Biochemist: The target is a GIY-YIG nuclease family protein from Pseudomonadota: MTIERTPCVYILASRYNGSVYVGVTSNLIGRVLQHRSGTFDGHTKKYGILRLVYFEVAGTMGSAIMREKQLKRYRRDWKRNLIESDNPAWNDLAVGFGLDPLPA

The starting binder is a nanobody: EVQLVESGGGLVQPGGSLTLSCAASGFTSRRINIAWYRQAPGKKRELVAGVYGEILKYYMDSVKGRFTISRDNAKNSVYLQMNSLRAEDTAVYYCAAIVFSRSSGYIEYWGQGTLVTVSS

Co-folded model of the target and the binder:
């Protein structure tokens, strides 16, 4: 599966209202697949932070990186409000791209 | 009520082009994924290409570079431009949308399909 390169900032979660990870990419679907396959050795693999609960498209990679830095400084409450504005149940948005649901 | 209606299918020669349309109505969320799937006789339905929102587009490798998906929110429509068509592209093409529940889960909506035949 190939995605057109589009700057995105995204949030992964371990579960509903669980631990979160903020990232930036120009290939959202590919990056999500990399996280799920365990390709990255790091925090998300170590703690099972794999559910795509939020993303937004940016006009440029520069603005995406700035947004990523901003979101990384958000308080927990502010991140939760951001996610829940369009995804109150913290659904796995990757299912919308045809990916299999993560195991319960 | 959510409805998806495909159109634009037909008979085309190998190497030819065709544009499919998916008219989508009744959605209350601004952020939905609309995707094209196809099913050839005797085969499983497979993803072809999709678009989330206005910009985030994705393609299966078998159609990358030949097919282009686009979306016109003013017309509530998604288009699949198919170029360099091959006999293996012959299938019924469906558009589909996945709408996430406010609780947990999602609902799939499917159109009735439009037939594309690539034959000399």
């Amino acid at each position: 599966m190939t995605i057109e390169r589009t700057p995105c900032v995204y949030i992964l979660a371990s579960r509903y209202n669980g631990s979160v990870y903020v990232g930036v990419t120009s290939n959202l679907i590919g990056r999500v697949l990399q996280h799920r396959s365990g390709t990255f050795d790091g925090h998300t693999k170590k703690y099972g932070i794999l559910r795509l609960v939020y993303f937004e498209v940016a006009g440029t990679m520069g603005s995406a990186i700035m947004r990523e830095k901003q979101l990384k400084r958000y308080r927990r409450d502010w991140k939760r409000n951001l996610i829940e504005s369009d995804n109150p149940a913290w659904n796995d948005l990757a299912v919308g791209f045809g990916l299999d649901p993560l195991p319960a | 009520e959510v409805q998806l209606v495909e159109s634009g299918g037909g008979l085309v020669q190998p190497g030819g082009s065709l544009t499919l349309s998916c008219a989508a109505s009744g959605f209350t969320s601004r952020r939905i994924n609309i995707a094209w799937y196809r099913q050839a006789p005797g085969k499983k339905r497979e993803l072809v290409a999709g678009v989330y929102g206005e910009i985030l587009k994705y393609y299966m490798d078998s159609v990358k570079g030949r097919f282009t998906i686009s979306r016109d929110n003013a017309k509530n429509s998604v288009y699949l431009q198919m170029n360099s068509l091959r006999a293996e592209d012959t299938a019924v093409y469906y558009c589909a949308a996945i709408v996430f529940s406010r609780s947990s889960g999602y609902i799939e909506y499917w159109g009735q399909g439009t037939l594309v035949t690539v034959s000399s």

How does it sit?

Structural biologist: Numbering each chain sequentially, the binder's CDR1 loop reaches target F55, D86 and G96. CDR2 runs along the target's N-terminus and covers its F97, while CDR3 lies against target P88 through G96. These structures, and every verdict on whether binding rises, falls or holds, are computed rather than measured.

Biochemist: Binder N33 touches target G96 and hydrogen-bonds to its backbone. Is the variant with N to Y at position 33 predicted to bind less well?

Structural biologist: No, comparable binding is predicted, so the start remains the running best. The tyrosine reaches target I29 and F97, but the binder shifts, losing backbone bonds to target G96 and E4. Gains and losses may cancel.

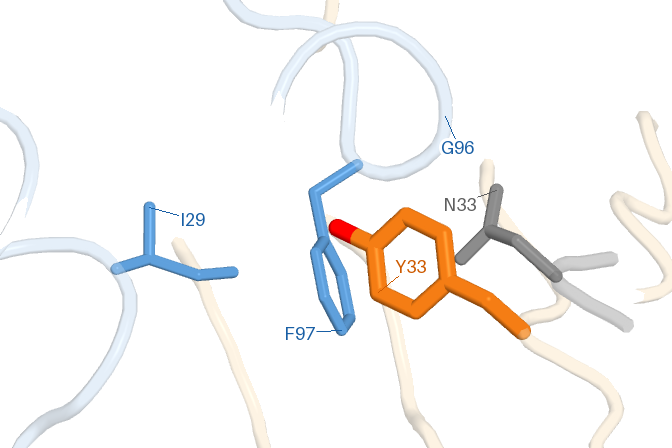
N to Y at position 33, old side chain gray and new orange, with target I29, G96 and F97 in blue. The close-ups each come from a single predicted structure, whose polar contacts are dashed; a bond that most other predictions lack is treated as absent in the text.

Biochemist: Binder S103 bonds through its backbone to target N91, and binder Y106 rests on target V95. What follows from S to T at position 103 with Y to R at position 106?

Structural biologist: Decline, predicted to be large. The variant cannot be placed reliably, so its contacts are unknown. A charged arginine may be a poor partner for valine.

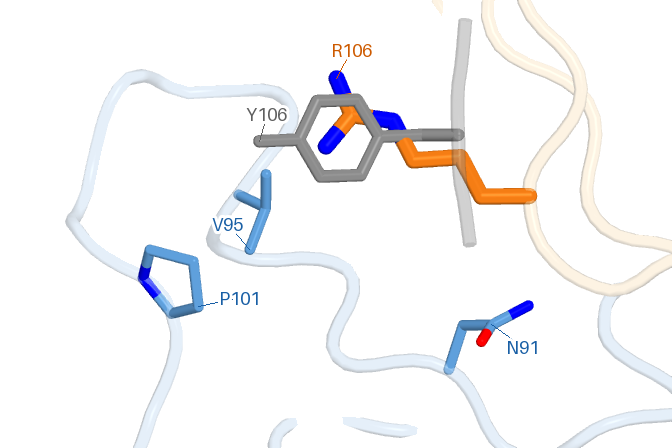
Y to R at position 106, with target N91, V95 and P101.

Biochemist: Binder R30 forms a salt bridge with target D86; binder Y58 touches target M1, I3, I29 and F97 and bonds to G96. Is binding preserved with R to Y at position 30 and Y to N at position 58?

Structural biologist: No, it's predicted to be reduced, and no dependable arrangement emerges. Losing either the charge or the well-packed ring could be responsible.

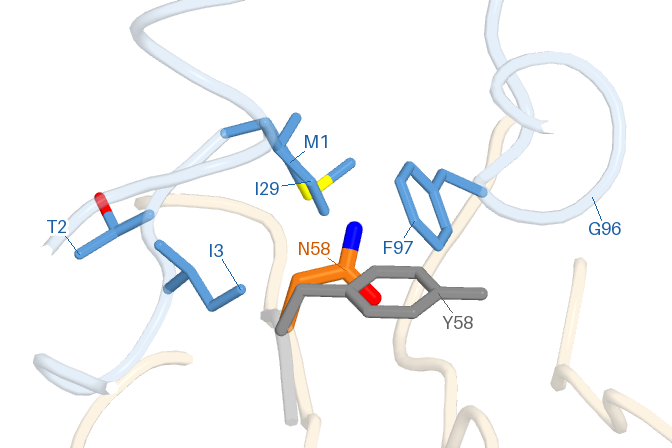
Y to N at position 58, with target M1, I3, I29 and F97.

Biochemist: Binder R31 bonds to the backbone of target F55, and binder Y52 lies against target F55 and F97. What consequence does R to Y at position 31 with Y to A at position 52 have?

Structural biologist: Essentially none for predicted binding, so neither is kept. Binder Y31 retains the bond and adds packing against target F55, D86, N87 and L93, while the alanine reaches only F97. One substitution may offset the other.

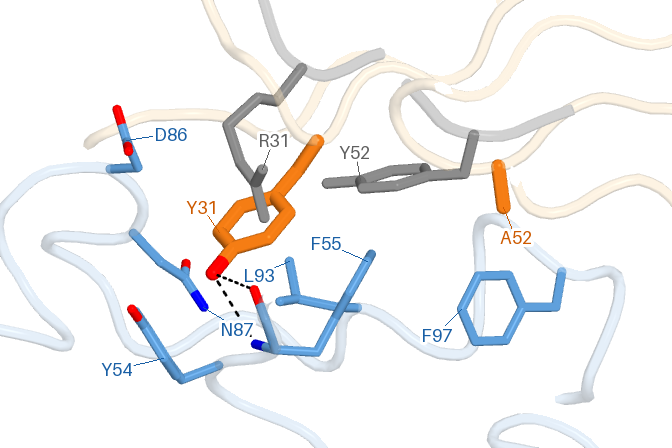
R to Y at position 31 and Y to A at position 52, with target F55, D86, N87, L93 and F97.

Biochemist: Binder Y58 sits among target M1, I3, I29 and F97, and binder I98 touches target G96. Tell me what Y to V at position 58 with I to S at position 98 does to affinity.

Structural biologist: Lowers it sharply, in the prediction, leaving the placement uncertain. Both side chains shrink, which probably removes hydrophobic packing, though their effects can't be separated.

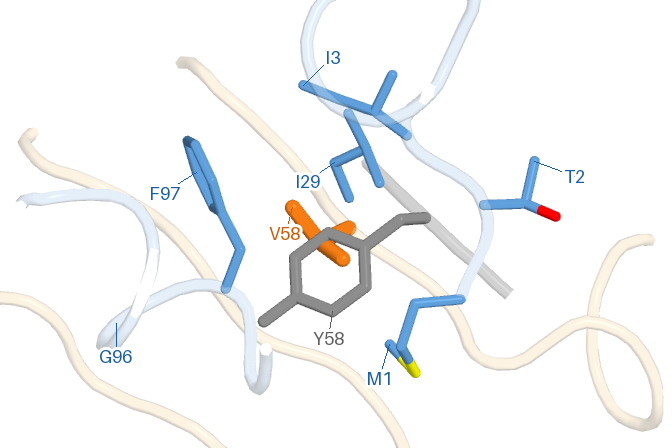
Y to V at position 58, with target M1, I3, I29 and F97.

Biochemist: The backbone of binder G105 bonds to target N91, beside binder Y106 on target V95. Would one expect G to T at position 105 with Y to L at position 106 to bind less well than the running best?

Structural biologist: Yes, it is expected to bind less well. There is no trustworthy geometry to inspect, but threonine might restrict a turn that glycine allows, or leucine might cover the valine less well.

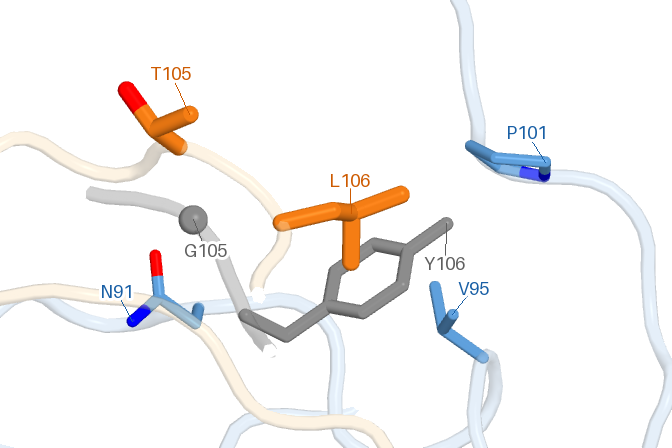
G to T at position 105 and Y to L at position 106, with target N91, V95 and P101.

Biochemist: Binder F100 nestles against target N91, D92, L93, V95 and G96. How would you sum up F to W at position 100?

Structural biologist: A steep predicted decline. The variant finds no convincing position on the target, perhaps because the larger ring doesn't fit this site.

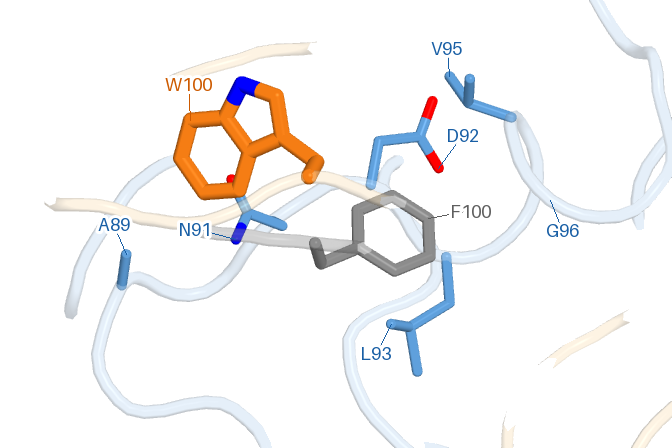
F to W at position 100, laid onto the earlier design's pose, with target N91, D92, L93, V95 and G96.

Biochemist: Binder R31 bonds to target F55, and binder Y58 to target G96 from its hydrophobic patch. Does binding hold with R to Y at position 31 and Y to F at position 58?

Structural biologist: It's predicted to hold and improve, making this the running best. Binder Y31 keeps the bond and packs against target F55, D86 and L93. Binder F58 loses its hydrogen bond but still contacts target M1, I3, I29 and F97. Binder R30 and Y52 gain bonds to the backbones of target F55 and L93, respectively. The added aromatic packing plausibly helps, but neither substitution can be credited alone.

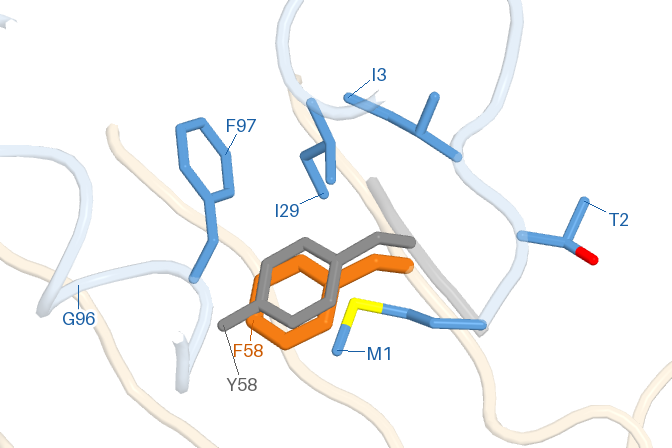
Y to F at position 58, with target M1, I3, I29, G96 and F97.

Biochemist: Besides that bond, binder Y52 now touches target F55, L93, G96 and F97. What does Y to W at position 52 mean for binding?

Structural biologist: Modelled binding becomes weaker. Tryptophan touches the same residues but loses the bond to target L93, suggesting that the tyrosine hydroxyl matters here.

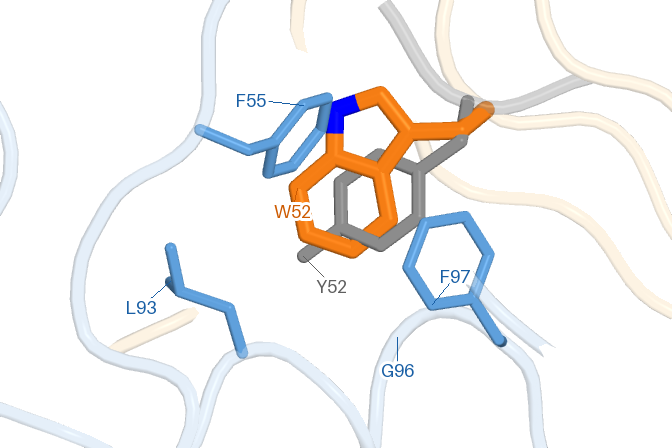
Y to W at position 52, with target F55, L93, G96 and F97.

Biochemist: Binder S101 bonds through its backbone to target N91. Tell me what S to L at position 101 does to affinity.

Structural biologist: Raises predicted affinity, so leucine joins the running best. The backbone bond persists and nothing new appears, so the contacts don't explain the gain.

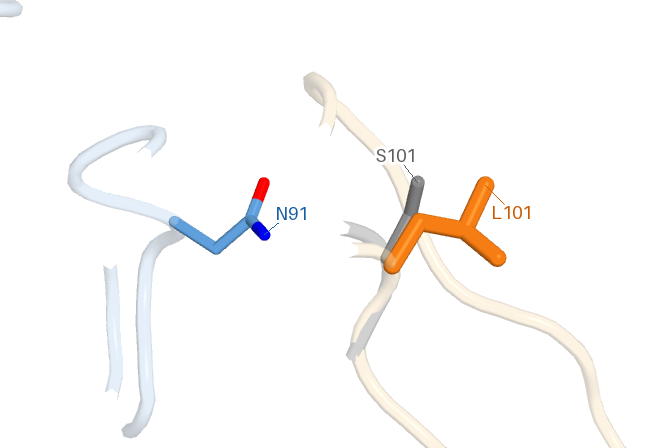
S to L at position 101, with target N91.

Biochemist: Binder Y31 bonds to target F55 and lies against F55, D86 and L93. Is the variant with Y to W at position 31 expected to bind less well than the running best?

Structural biologist: Yes, its predicted binding is weaker. Tryptophan keeps the packing and adds target Y54, but both it and binder R30 lack the bond to target F55. Extra surface apparently can't replace those bonds.

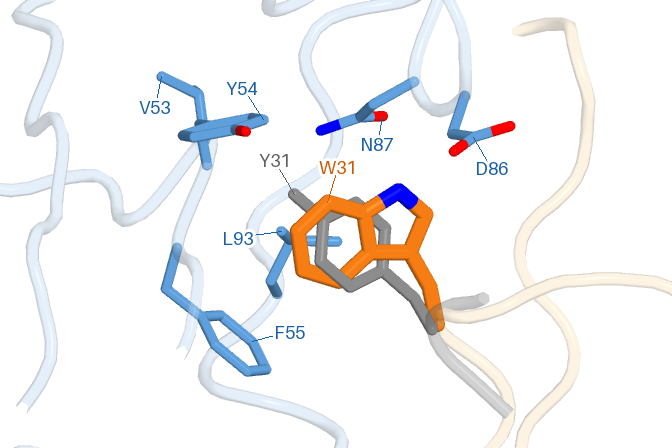
Y to W at position 31, with target Y54, F55, D86 and L93.

Biochemist: Starting from that same tyrosine on target F55, D86 and L93, describe Y to M at position 31.

Structural biologist: Decline, by prediction. Methionine touches only target D86, and the hydrogen bonds to target F55 disappear, as does one between binder R102 and target A89. A flexible chain probably supports this region less well than the ring.

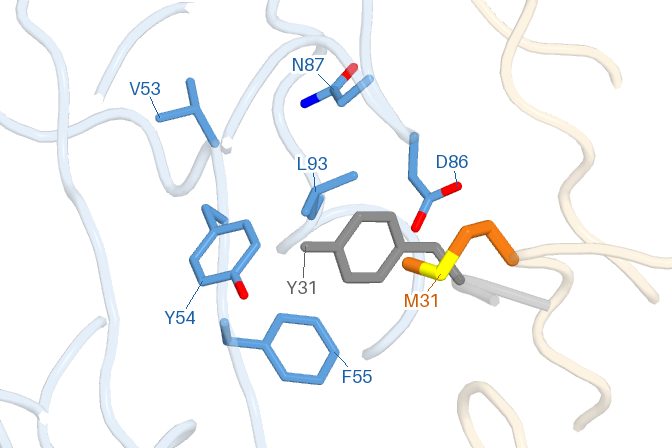
Y to M at position 31, with target F55, D86 and L93.

Biochemist: In the running best, binder N33 touches target G96 without a hydrogen bond. Is binding preserved with N to S at position 33?

Structural biologist: Preserved and improved, as computed, and serine is carried forward. It keeps the contact and restores the bond to the target's G96 backbone, while binder L56 gains target C8. The shorter side chain may place its donor better.

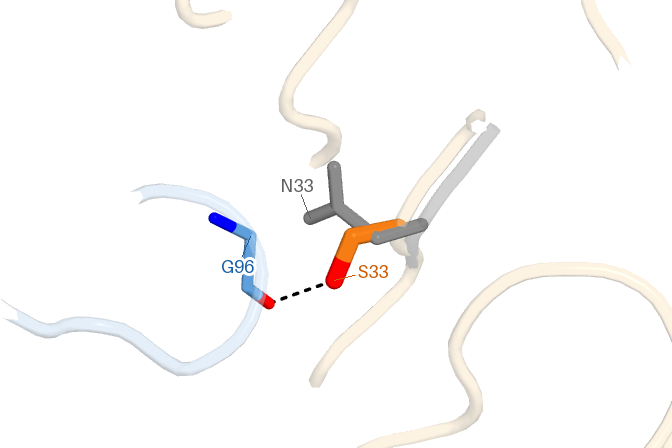
N to S at position 33, with target G96.

Biochemist: Binder S103 has its backbone bond to target N91. What consequence does S to T at position 103 have on its own?

Structural biologist: Predicted binding is about unchanged, so serine stays. The bond survives, as suits a main-chain interaction. This points to arginine at binder position 106 as the problem in the earlier pair, although the background differs.

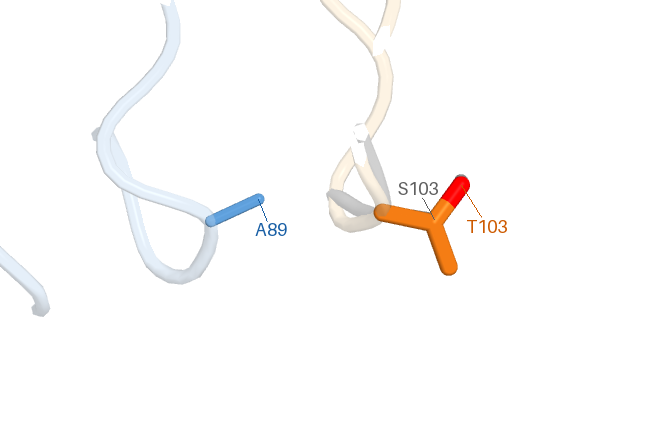
S to T at position 103, with target A89.

Biochemist: Binder F100 contacts target N91, D92, L93 and V95, while binder S104 only grazes target A89 and N91. What does F to Y at position 100 with S to Y at position 104 do to affinity?

Structural biologist: Leaves computed affinity much the same, and the running best stands. Binder Y100 bonds to the backbones of target L93 and G96, and binder Y104 reaches target R51, W90, N91 and A104. Losing the contact with target D92 and the bond to target A89 may offset those additions.

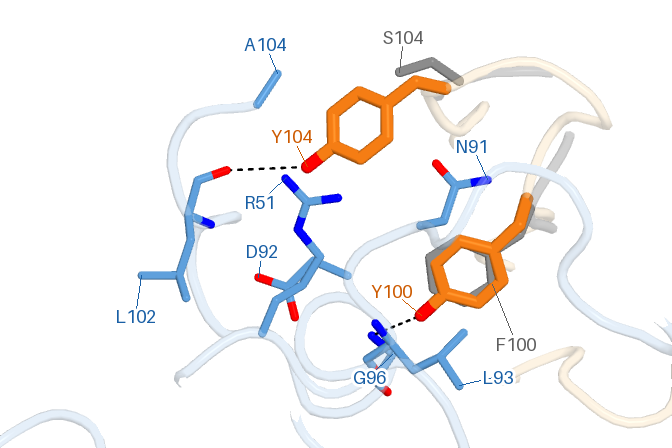
F to Y at position 100 and S to Y at position 104, with target R51, N91, L93, G96 and A104.

Biochemist: Binder R102 rests on target P88 and pairs backbones with A89; binder Y106 covers target V95. Is binding expected to weaken with R to M at position 102 and Y to M at position 106?

Structural biologist: Yes, it is predicted to weaken. The methionines still touch target P88 and V95, but the A89 bond goes, and binder F100 loses target D92. The loop may sit less snugly, through either substitution.

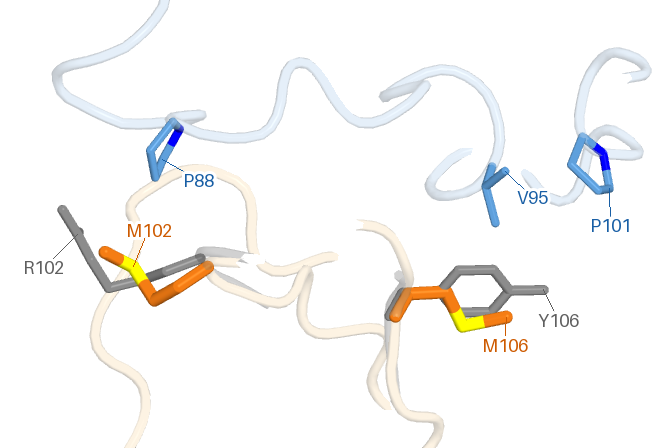
R to M at position 102 and Y to M at position 106, with target P88, V95 and P101.

Biochemist: Binder Y31 still spans target F55, D86 and L93. Give me a brief verdict on Y to V at position 31.

Structural biologist: A large predicted decline. Valine makes no lasting contact, and binder R30 loses its bond to target F55 and its packing against D86. The branched side chain seems too short to bridge the gap.

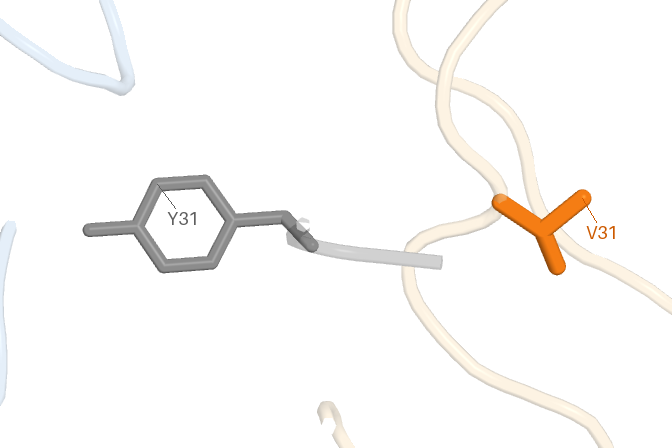
Y to V at position 31, with the old binder laid onto the new pose and no target residue near enough to draw.

Biochemist: Binder Y52 lies on target F55, L93, G96 and F97 and bonds to L93. Is binding preserved with Y to A at position 52 alone?

Structural biologist: No, modelled binding is reduced. Alanine retains only target F97, presumably missing both ring and hydroxyl. That fits the idea that tyrosine at binder position 31 masked this cost when the two were paired.

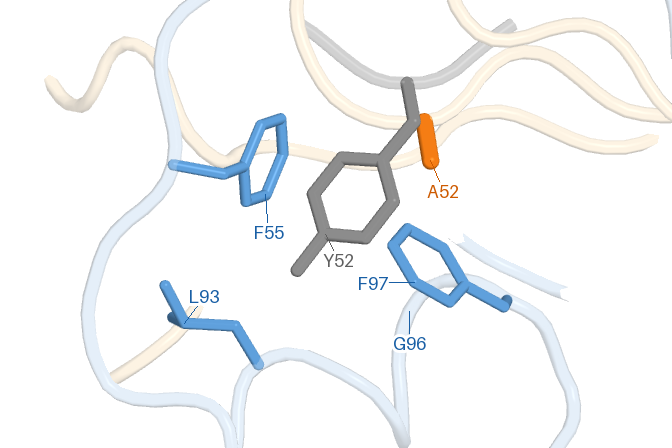
Y to A at position 52, with target F55, L93, G96 and F97.

Biochemist: With binder F100 against target N91, D92, L93 and V95, what consequence does F to W at position 100 have in the present background?

Structural biologist: Predicted binding becomes weaker. Tryptophan keeps those neighbours, but binder R102 loses its hold on target P88 and A89. The bulkier ring may displace the adjoining loop.

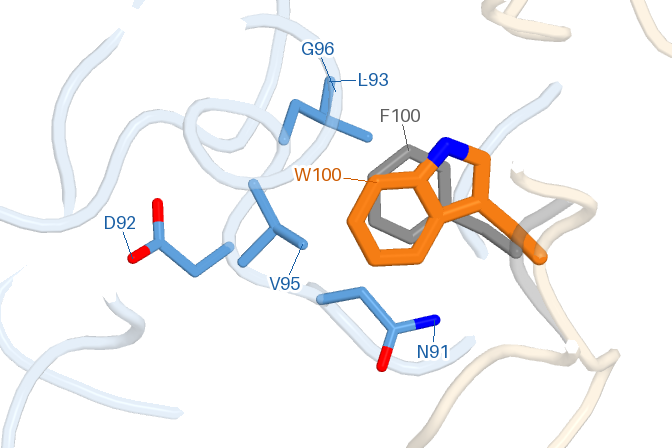
F to W at position 100, with target N91, D92, L93, V95 and G96.

Biochemist: Which design comes out best overall?

Structural biologist: The one combining R to Y at position 31, N to S at position 33, Y to F at position 58 and S to L at position 101. It is predicted to bind far better than the start, with a confidently modelled interface: EVQLVESGGGLVQPGGSLTLSCAASGFTSRYISIAWYRQAPGKKRELVAGVYGEILKFYMDSVKGRFTISRDNAKNSVYLQMNSLRAEDTAVYYCAAIVFLRSSGYIEYWGQGTLVTVSS

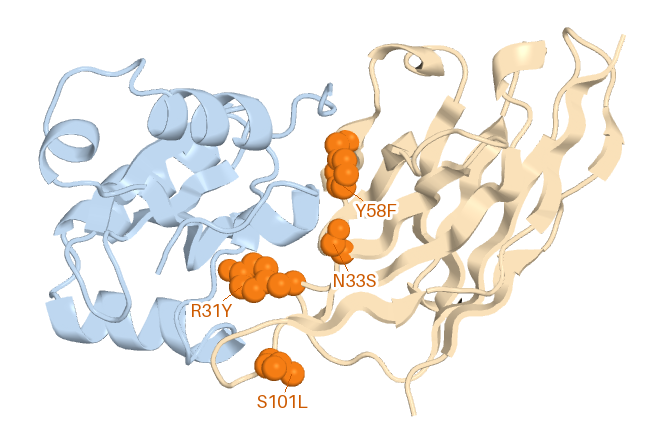
The final complex, target pale blue and binder pale orange, with side chains that differ from the start as orange spheres.

Biochemist: So what does this target want from a binder?

Structural biologist: The predictions favor well-fitted aromatic rings on its hydrophobic surface, together with hydrogen bonds to its exposed backbone. Tyrosines at binder positions 31 and 52 supply both, around target F55 and L93. Phenylalanine suffices at binder position 58, against target M1, I3 and F97, and a small donor, serine, suits position 33 beside target G96. Binder R30 pairs with target D86, while the backbones of binder K57 and Y59 hold the target's N-terminus.

In CDR3, they favor a phenylalanine-sized ring at position 100, leucine at 101 for unclear reasons, and intact backbone bonds to target A89 and N91. Tyrosine at binder position 106 looks worth keeping, as does a ring at 58, though both inferences rest on paired substitutions. They argue against tryptophan at binder positions 31, 52 and 100, and against removing the rings at 31 or 52. Added contacts bring no predicted gain in several variants that give up existing backbone bonds to make them.